User: How does this nanobody sit on its target, a YutG/PgpA domain-containing protein?

Target: MKDKDSMDLLEKTARKWLHERGVEIEDIAQLVMYLQQKYHPDLELKECVYNVERVLTKREVQNAILTGIQLDILAEKKMLEQPLQSIIEVDEGLYGVDEILAFSIVNVYGSIGFTNYGYIDKQKPGILERLNDKSSGACHTFLDDIVGAIAAAASSRLAHRAEHAE

Starting nanobody: QVQLVESGGGLVQAGGSLRLSCAASGSILSKYLSGWYRQAPGKQRELVAAIFSNGSIEYADSVKGRFTLSRDNAKNTVYLQMNSLKPEDTAVYYCNVHAEKTYWGQGTQVTVSS

This is the structural model for those sequences.
Amino acid sequence: MKDKDSMDLLEKTARKWLHERGVEIEDIAQLVMYLQQKYHPDLELKECVYNVERVLTKREVQNAILTGIQLDILAEKKMLEQPLQSIIEVDEGLYGVDEILAFSIVNVYGSIGFTNYGYIDKQKPGILERLNDKSSGACHTFLDDIVGAIAAAASSRLAHRAEHAE
Amino acid sequence: QVQLVESGGGLVQAGGSLRLSCAASGSILSKYLSGWYRQAPGKQRELVAAIFSNGSIEYADSVKGRFTLSRDNAKNTVYLQMNSLKPEDTAVYYCNVHAEKTYWGQGTQVTVSS
């Protein structure tokens, strides 16, 4: 029996909601590769995928994904109460709760990930470019930060494994 | 099993242009992160430009506005159009793709004379 067959409901739901919002696991793995290839010249994409999937097994990460995606969806559908609806919809600069939620993901693997998160959040490479595009009418206030945080956390996990040869 | 074949390098005067090509032996360039790196004598290999599977492109700051990366999925080829070349751009240029493992081309020399 493979680990995927024993995956609990919370993990399955988090993966499903990422997919439904247009984010594939491989999209995140490419961010990990982009961040880490310089330090690991033999790094394989399957290792990046593996580390992303391990990050997705953590309860704190799953809760952050579900919370953020749900708020994005409700904002898109105009189903939040004011003033919260407007704050999330326009991603107001002083809101910051989306970044705090992202930090809860990054912090699961220690402080090493904060540098990677800051870099990727500034550069918006790969899938983050599309998620940061506000012209489509979609609300990705939380999803943008969450995906960047997962990539940063997986990069940190990968770096620790290479160091300890485990 | 994947082969990457680079072409288009050479000697060019400062201010000139070159177009590098990297042809892959399979339909992998549209599926995976790929791009160009360069290595000057005595320096570490550095990223020049990368293209994600979704078409998003990132450039090193030193080449922004002068270099343009593009991909032709029908030909399984990525291109690097290099304009306004400077002597500092002199290096061996390598293409790569991050598939099941990272594949590198053998490199093509670009030399920019003053």

Model: Every structure and binding verdict here comes from prediction, not measurement. With each chain numbered sequentially, the binder's Leu33 in CDR1 and Phe52 in CDR2 rest against the target helix bearing Gln30 and Tyr34. CDR2 also reaches the target loop around Gly126, while CDR3 meets Met33, Leu43 and Glu44.

User: With S56Y, would the binder hold the target more firmly?

Model: No, less firmly, by prediction. Ser56 in CDR2 hydrogen-bonds to the target's Glu129 and Gly126 backbone. Tyrosine may be too large there, though the variant cannot be placed reliably.

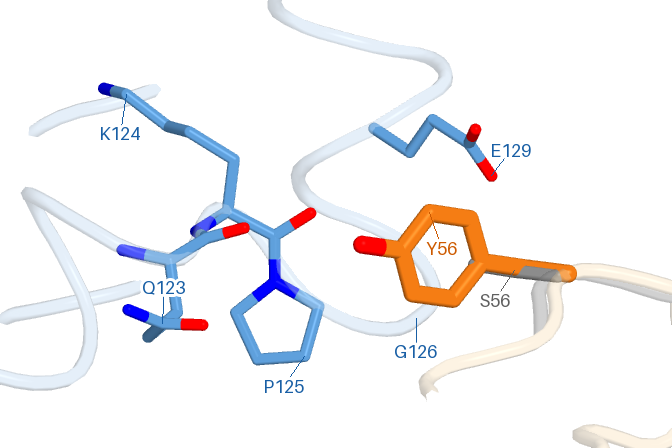
S56Y overlaid on the earlier pose, with the old side chain gray, the new one orange, and target residues including Gly126 and Glu129 blue. Only one of the repeated predictions is pictured each time, with dashes for its possible hydrogen bonds; some don't hold up in repeat predictions, and the text doesn't count them.

User: Would H98T change binding?

Model: Yes, predicted binding weakens. His98 in CDR3 lies against the target's Met33, which threonine may be too short to reach. The new pose is uncertain.

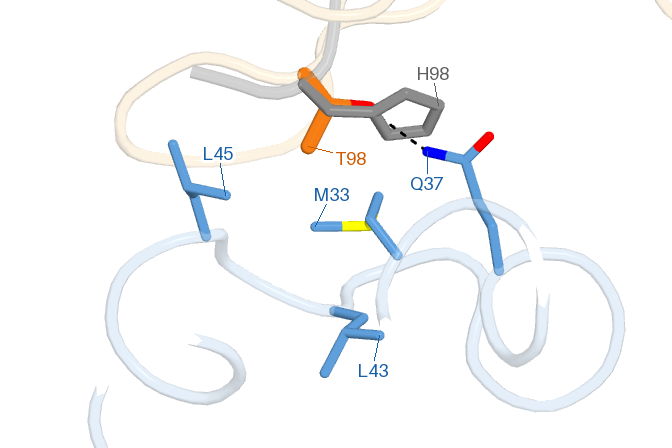
H98T beside target Met33, Gln37 and Leu45.

User: If the binder carries S53R, does binding get stronger?

Model: Yes, it is predicted to get much stronger. This CDR2 position keeps its backbone hydrogen bond to target Gln30 and trades serine's side-chain bond for a salt bridge with Asp27 and packing against Glu24 and Gln30. A positive charge probably suits this acidic patch.

Elsewhere, binder Thr102 switches its hydrogen bonding from target Leu43 to Glu44, binder Lys101 leaves Glu44, and binder Tyr37 loses its bond to target Gln37. S53R is carried forward.

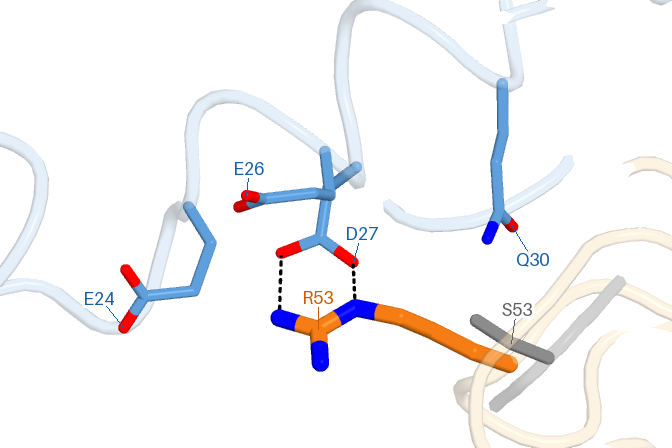
S53R beside target Glu24, Asp27 and Gln30.

User: How does H98L fare against the best design so far?

Model: Far worse in the prediction, with no dependable pose. Leucine is hydrophobic, but its branched shape may be a poor substitute for histidine's flat ring against target Met33.

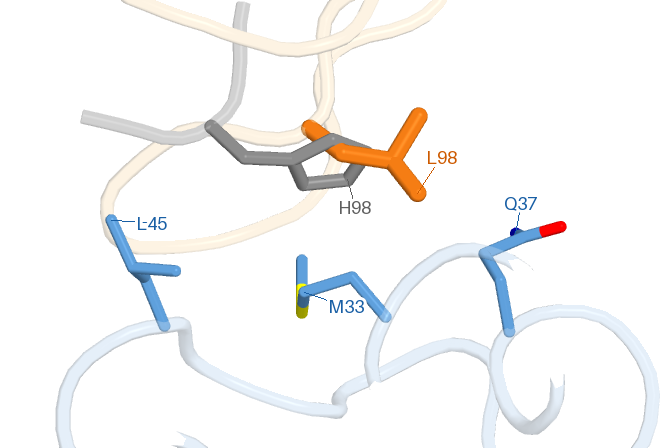
H98L beside target Met33, Gln37 and Leu45.

User: Any binding benefit from H98F?

Model: Yes, a predicted benefit. Phenylalanine keeps the contact with target Met33 and adds Gln37, to which the binder's framework Tyr37 hydrogen-bonds again. Given the threonine and leucine results, an aromatic ring seems to be what fits. H98F joins S53R.

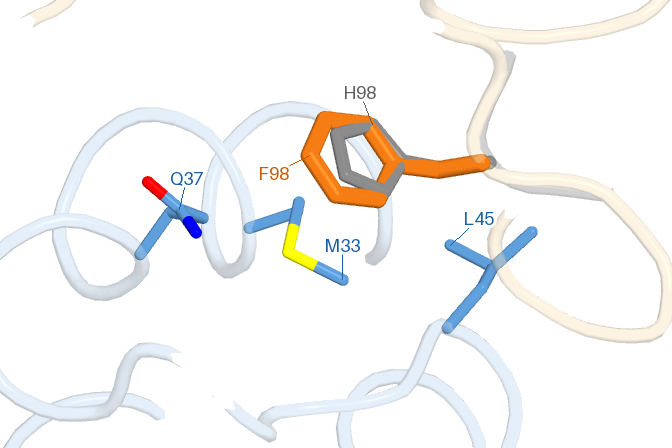
H98F beside target Met33, Gln37 and Leu45.

User: Would T102R be expected to raise or lower binding?

Model: Lower it sharply, the prediction says. Thr102 in CDR3 hydrogen-bonds to target Glu44 through both backbone and side chain. Arginine's charge looks complementary, but its length may disrupt that close pairing. Its own contacts are unresolved.

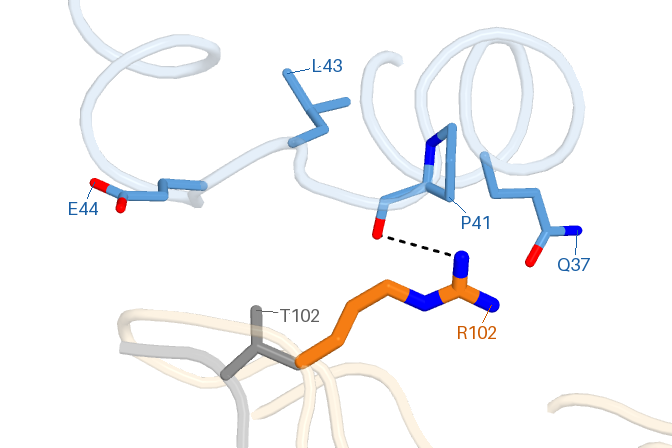
T102R beside target Gln37, Leu43 and Glu44.

User: Would T102M give a firmer hold?

Model: No, the modelled hold is far weaker. Methionine touches target Gln37 but gives up the bonds to Glu44, and binder Glu58 loses contact with target Gln123. A new backbone bond between binder Glu100 and target Leu45 apparently cannot compensate.

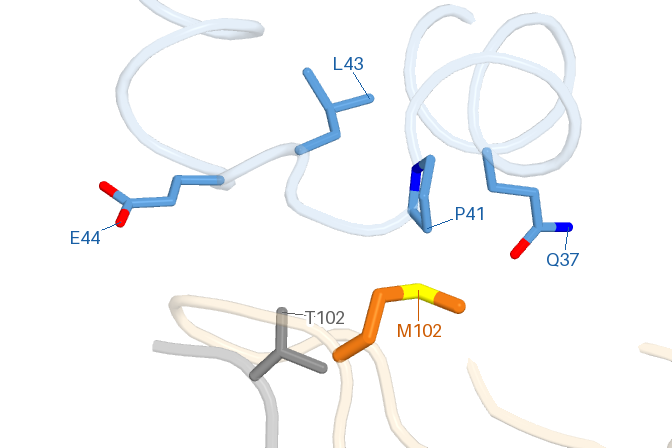
T102M beside target Gln37, Leu43 and Glu44.

User: Does the nanobody bind any differently with L33K?

Model: Yes, much more weakly, as computed. Leu33 nestles against the target's Gln30, Met33 and Tyr34. The variant has no trustworthy pose, but burying a charge on that largely nonpolar surface is probably costly.

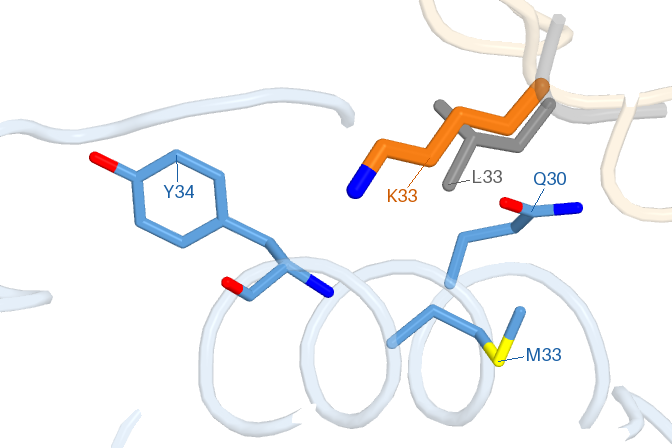
L33K beside target Gln30, Met33 and Tyr34.

User: Would binding strengthen with L33R?

Model: No, it is expected to weaken greatly. Arginine puts a long, charged group where leucine fits against the target helix, and no clear arrangement emerges.

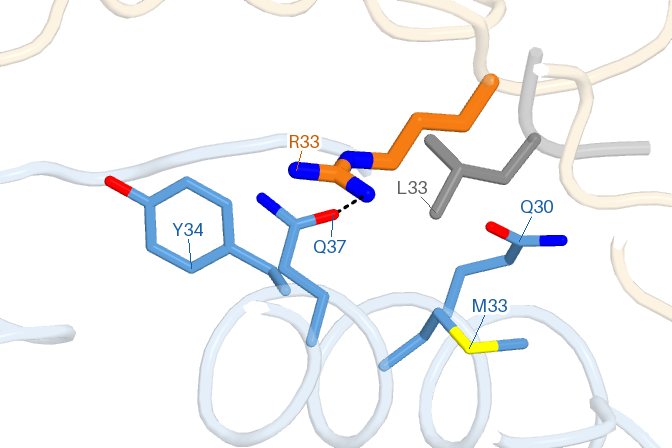
L33R beside target Met33, Tyr34 and Gln37.

User: How does the L33F variant compare?

Model: It is predicted to fare far worse, and its placement is uncertain. Hydrophobic character alone seems insufficient: a rigid ring may not fit leucine's space beside target Met33 and Tyr34.

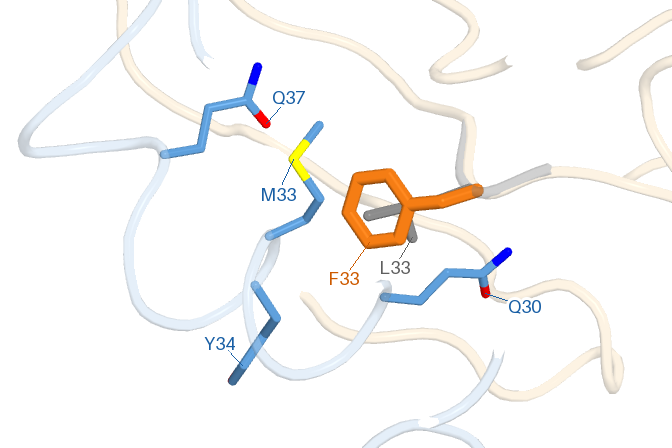
L33F beside target Gln30, Met33 and Tyr34.

User: Is there anything to gain from N54V?

Model: Yes, predicted binding improves. In the best design so far, Asn54 in CDR2 hydrogen-bonds to the target's Gly126 backbone. Valine instead sits against Gly126, Ile127 and Arg130, suggesting that nonpolar contact is worth more here. Although binder Arg53 loses its packing against target Glu24 and Gln30, N54V is kept alongside S53R and H98F.

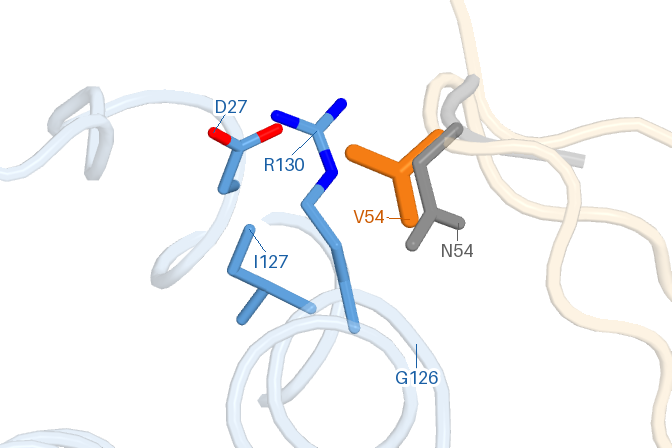
N54V beside target Gly126, Ile127 and Arg130.

User: Should F52V raise or lower binding?

Model: Lower it greatly, by prediction. Phe52 spans the target's helix, at Gln30, Leu31 and Tyr34, and its loop, at Pro125 and Gly126. Valine is probably too small to bridge them, though there is no reliable pose to confirm this.

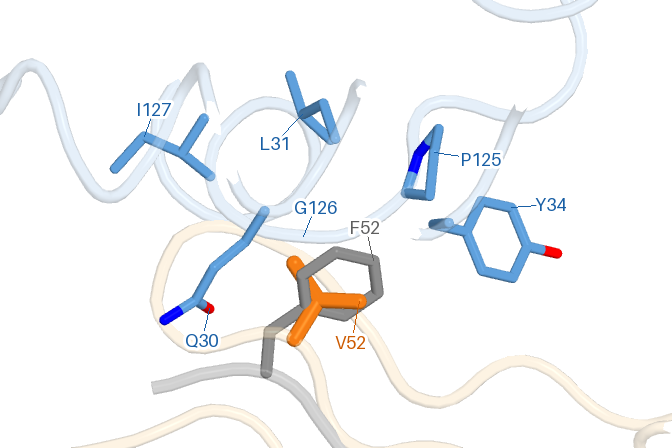
F52V overlaid on the earlier pose, beside target Leu31, Tyr34 and Pro125.

User: With V54P, would the binder hold on more firmly?

Model: No, far less firmly in the model. Proline retains only target Ile127, losing valine's contacts with Gly126 and Arg130. Its constrained backbone may also distort CDR2.

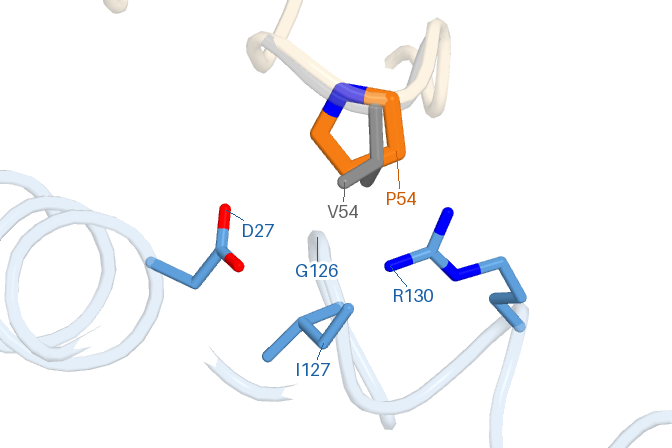
V54P beside target Gly126, Ile127 and Arg130.

User: Would L33H make a difference?

Model: Yes, computed binding is much weaker, and the pose is doubtful. Histidine's polar ring presumably cannot reproduce leucine's fit against target Gln30, Met33 and Tyr34.

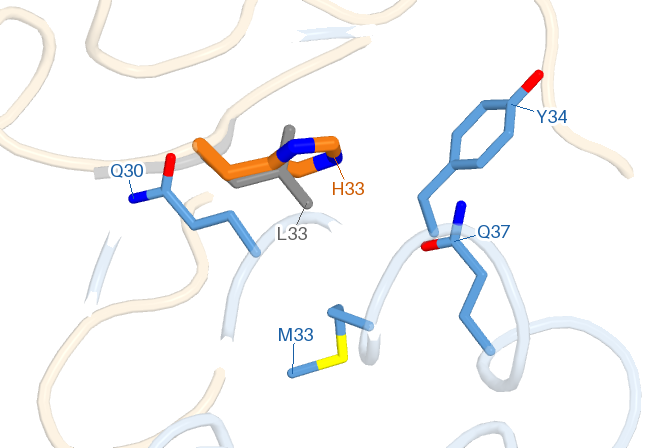
L33H beside target Gln30, Met33 and Tyr34.

User: If the binder carries S56T, does binding strengthen?

Model: No, it is predicted to stay about the same. Threonine keeps the bond to the target's Gly126 backbone and still touches Glu129, but loses the Glu129 hydrogen bond and the Gly126 packing. Binder Glu58 also comes near the like-charged Glu129. A small residue that preserves the Gly126 bond may be enough, and Ser56 stays.

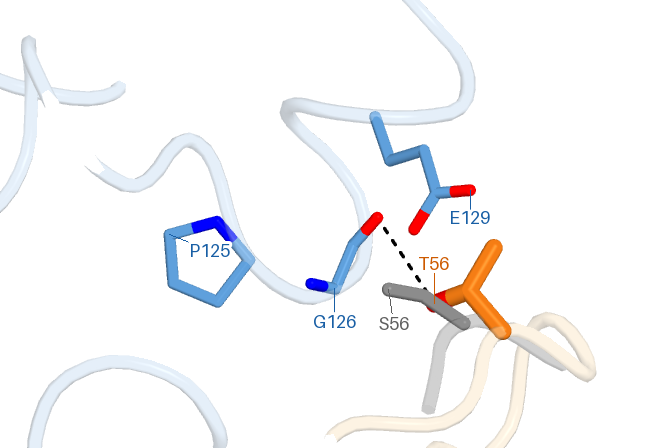
S56T beside target Pro125, Gly126 and Glu129.

User: How does F52P fare against the best design so far?

Model: Far worse, as predicted, with no convincing placement. Like valine, proline removes the ring that spans target Tyr34 and Pro125, and it may strain the binder's backbone too.

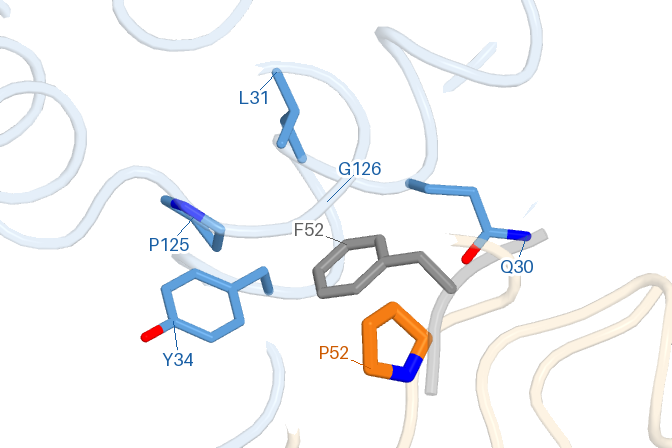
F52P beside target Leu31, Tyr34 and Pro125.

User: Which design comes out best overall?

Model: The one with the replacements S53R, N54V and H98F. Its interface is confidently modelled, and it is predicted to bind far better than the starting nanobody.

Final sequence: QVQLVESGGGLVQAGGSLRLSCAASGSILSKYLSGWYRQAPGKQRELVAAIFRVGSIEYADSVKGRFTLSRDNAKNTVYLQMNSLKPEDTAVYYCNVFAEKTYWGQGTQVTVSS

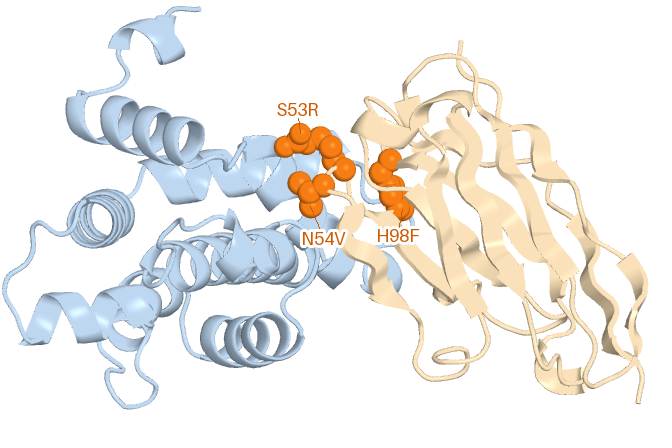
The whole final complex, with the target pale blue, the binder pale orange, and the side chains changed by S53R, N54V and H98F as orange spheres.

User: What does this target want from a binder?

Model: The predictions favor a closely fitted hydrophobic core on the target helix from Gln30 to Gln37. The binder supplies it with leucine at 33 and phenylalanines at 52 and 98, while valine at 54 extends the packing to target Ile127.

Around that core, they favor specific polar partners: binder Arg53 for target Asp27, despite the target's nearby Arg130; binder Thr102 for target Glu44; and serine or threonine at binder position 56 for the target's Gly126 backbone.

On the binder, they argue against charged or ring-shaped side chains at 33, losing the aromatic ring at 52 or 98, proline at 52 or 54, a bulky residue at 56, and long side chains at 102.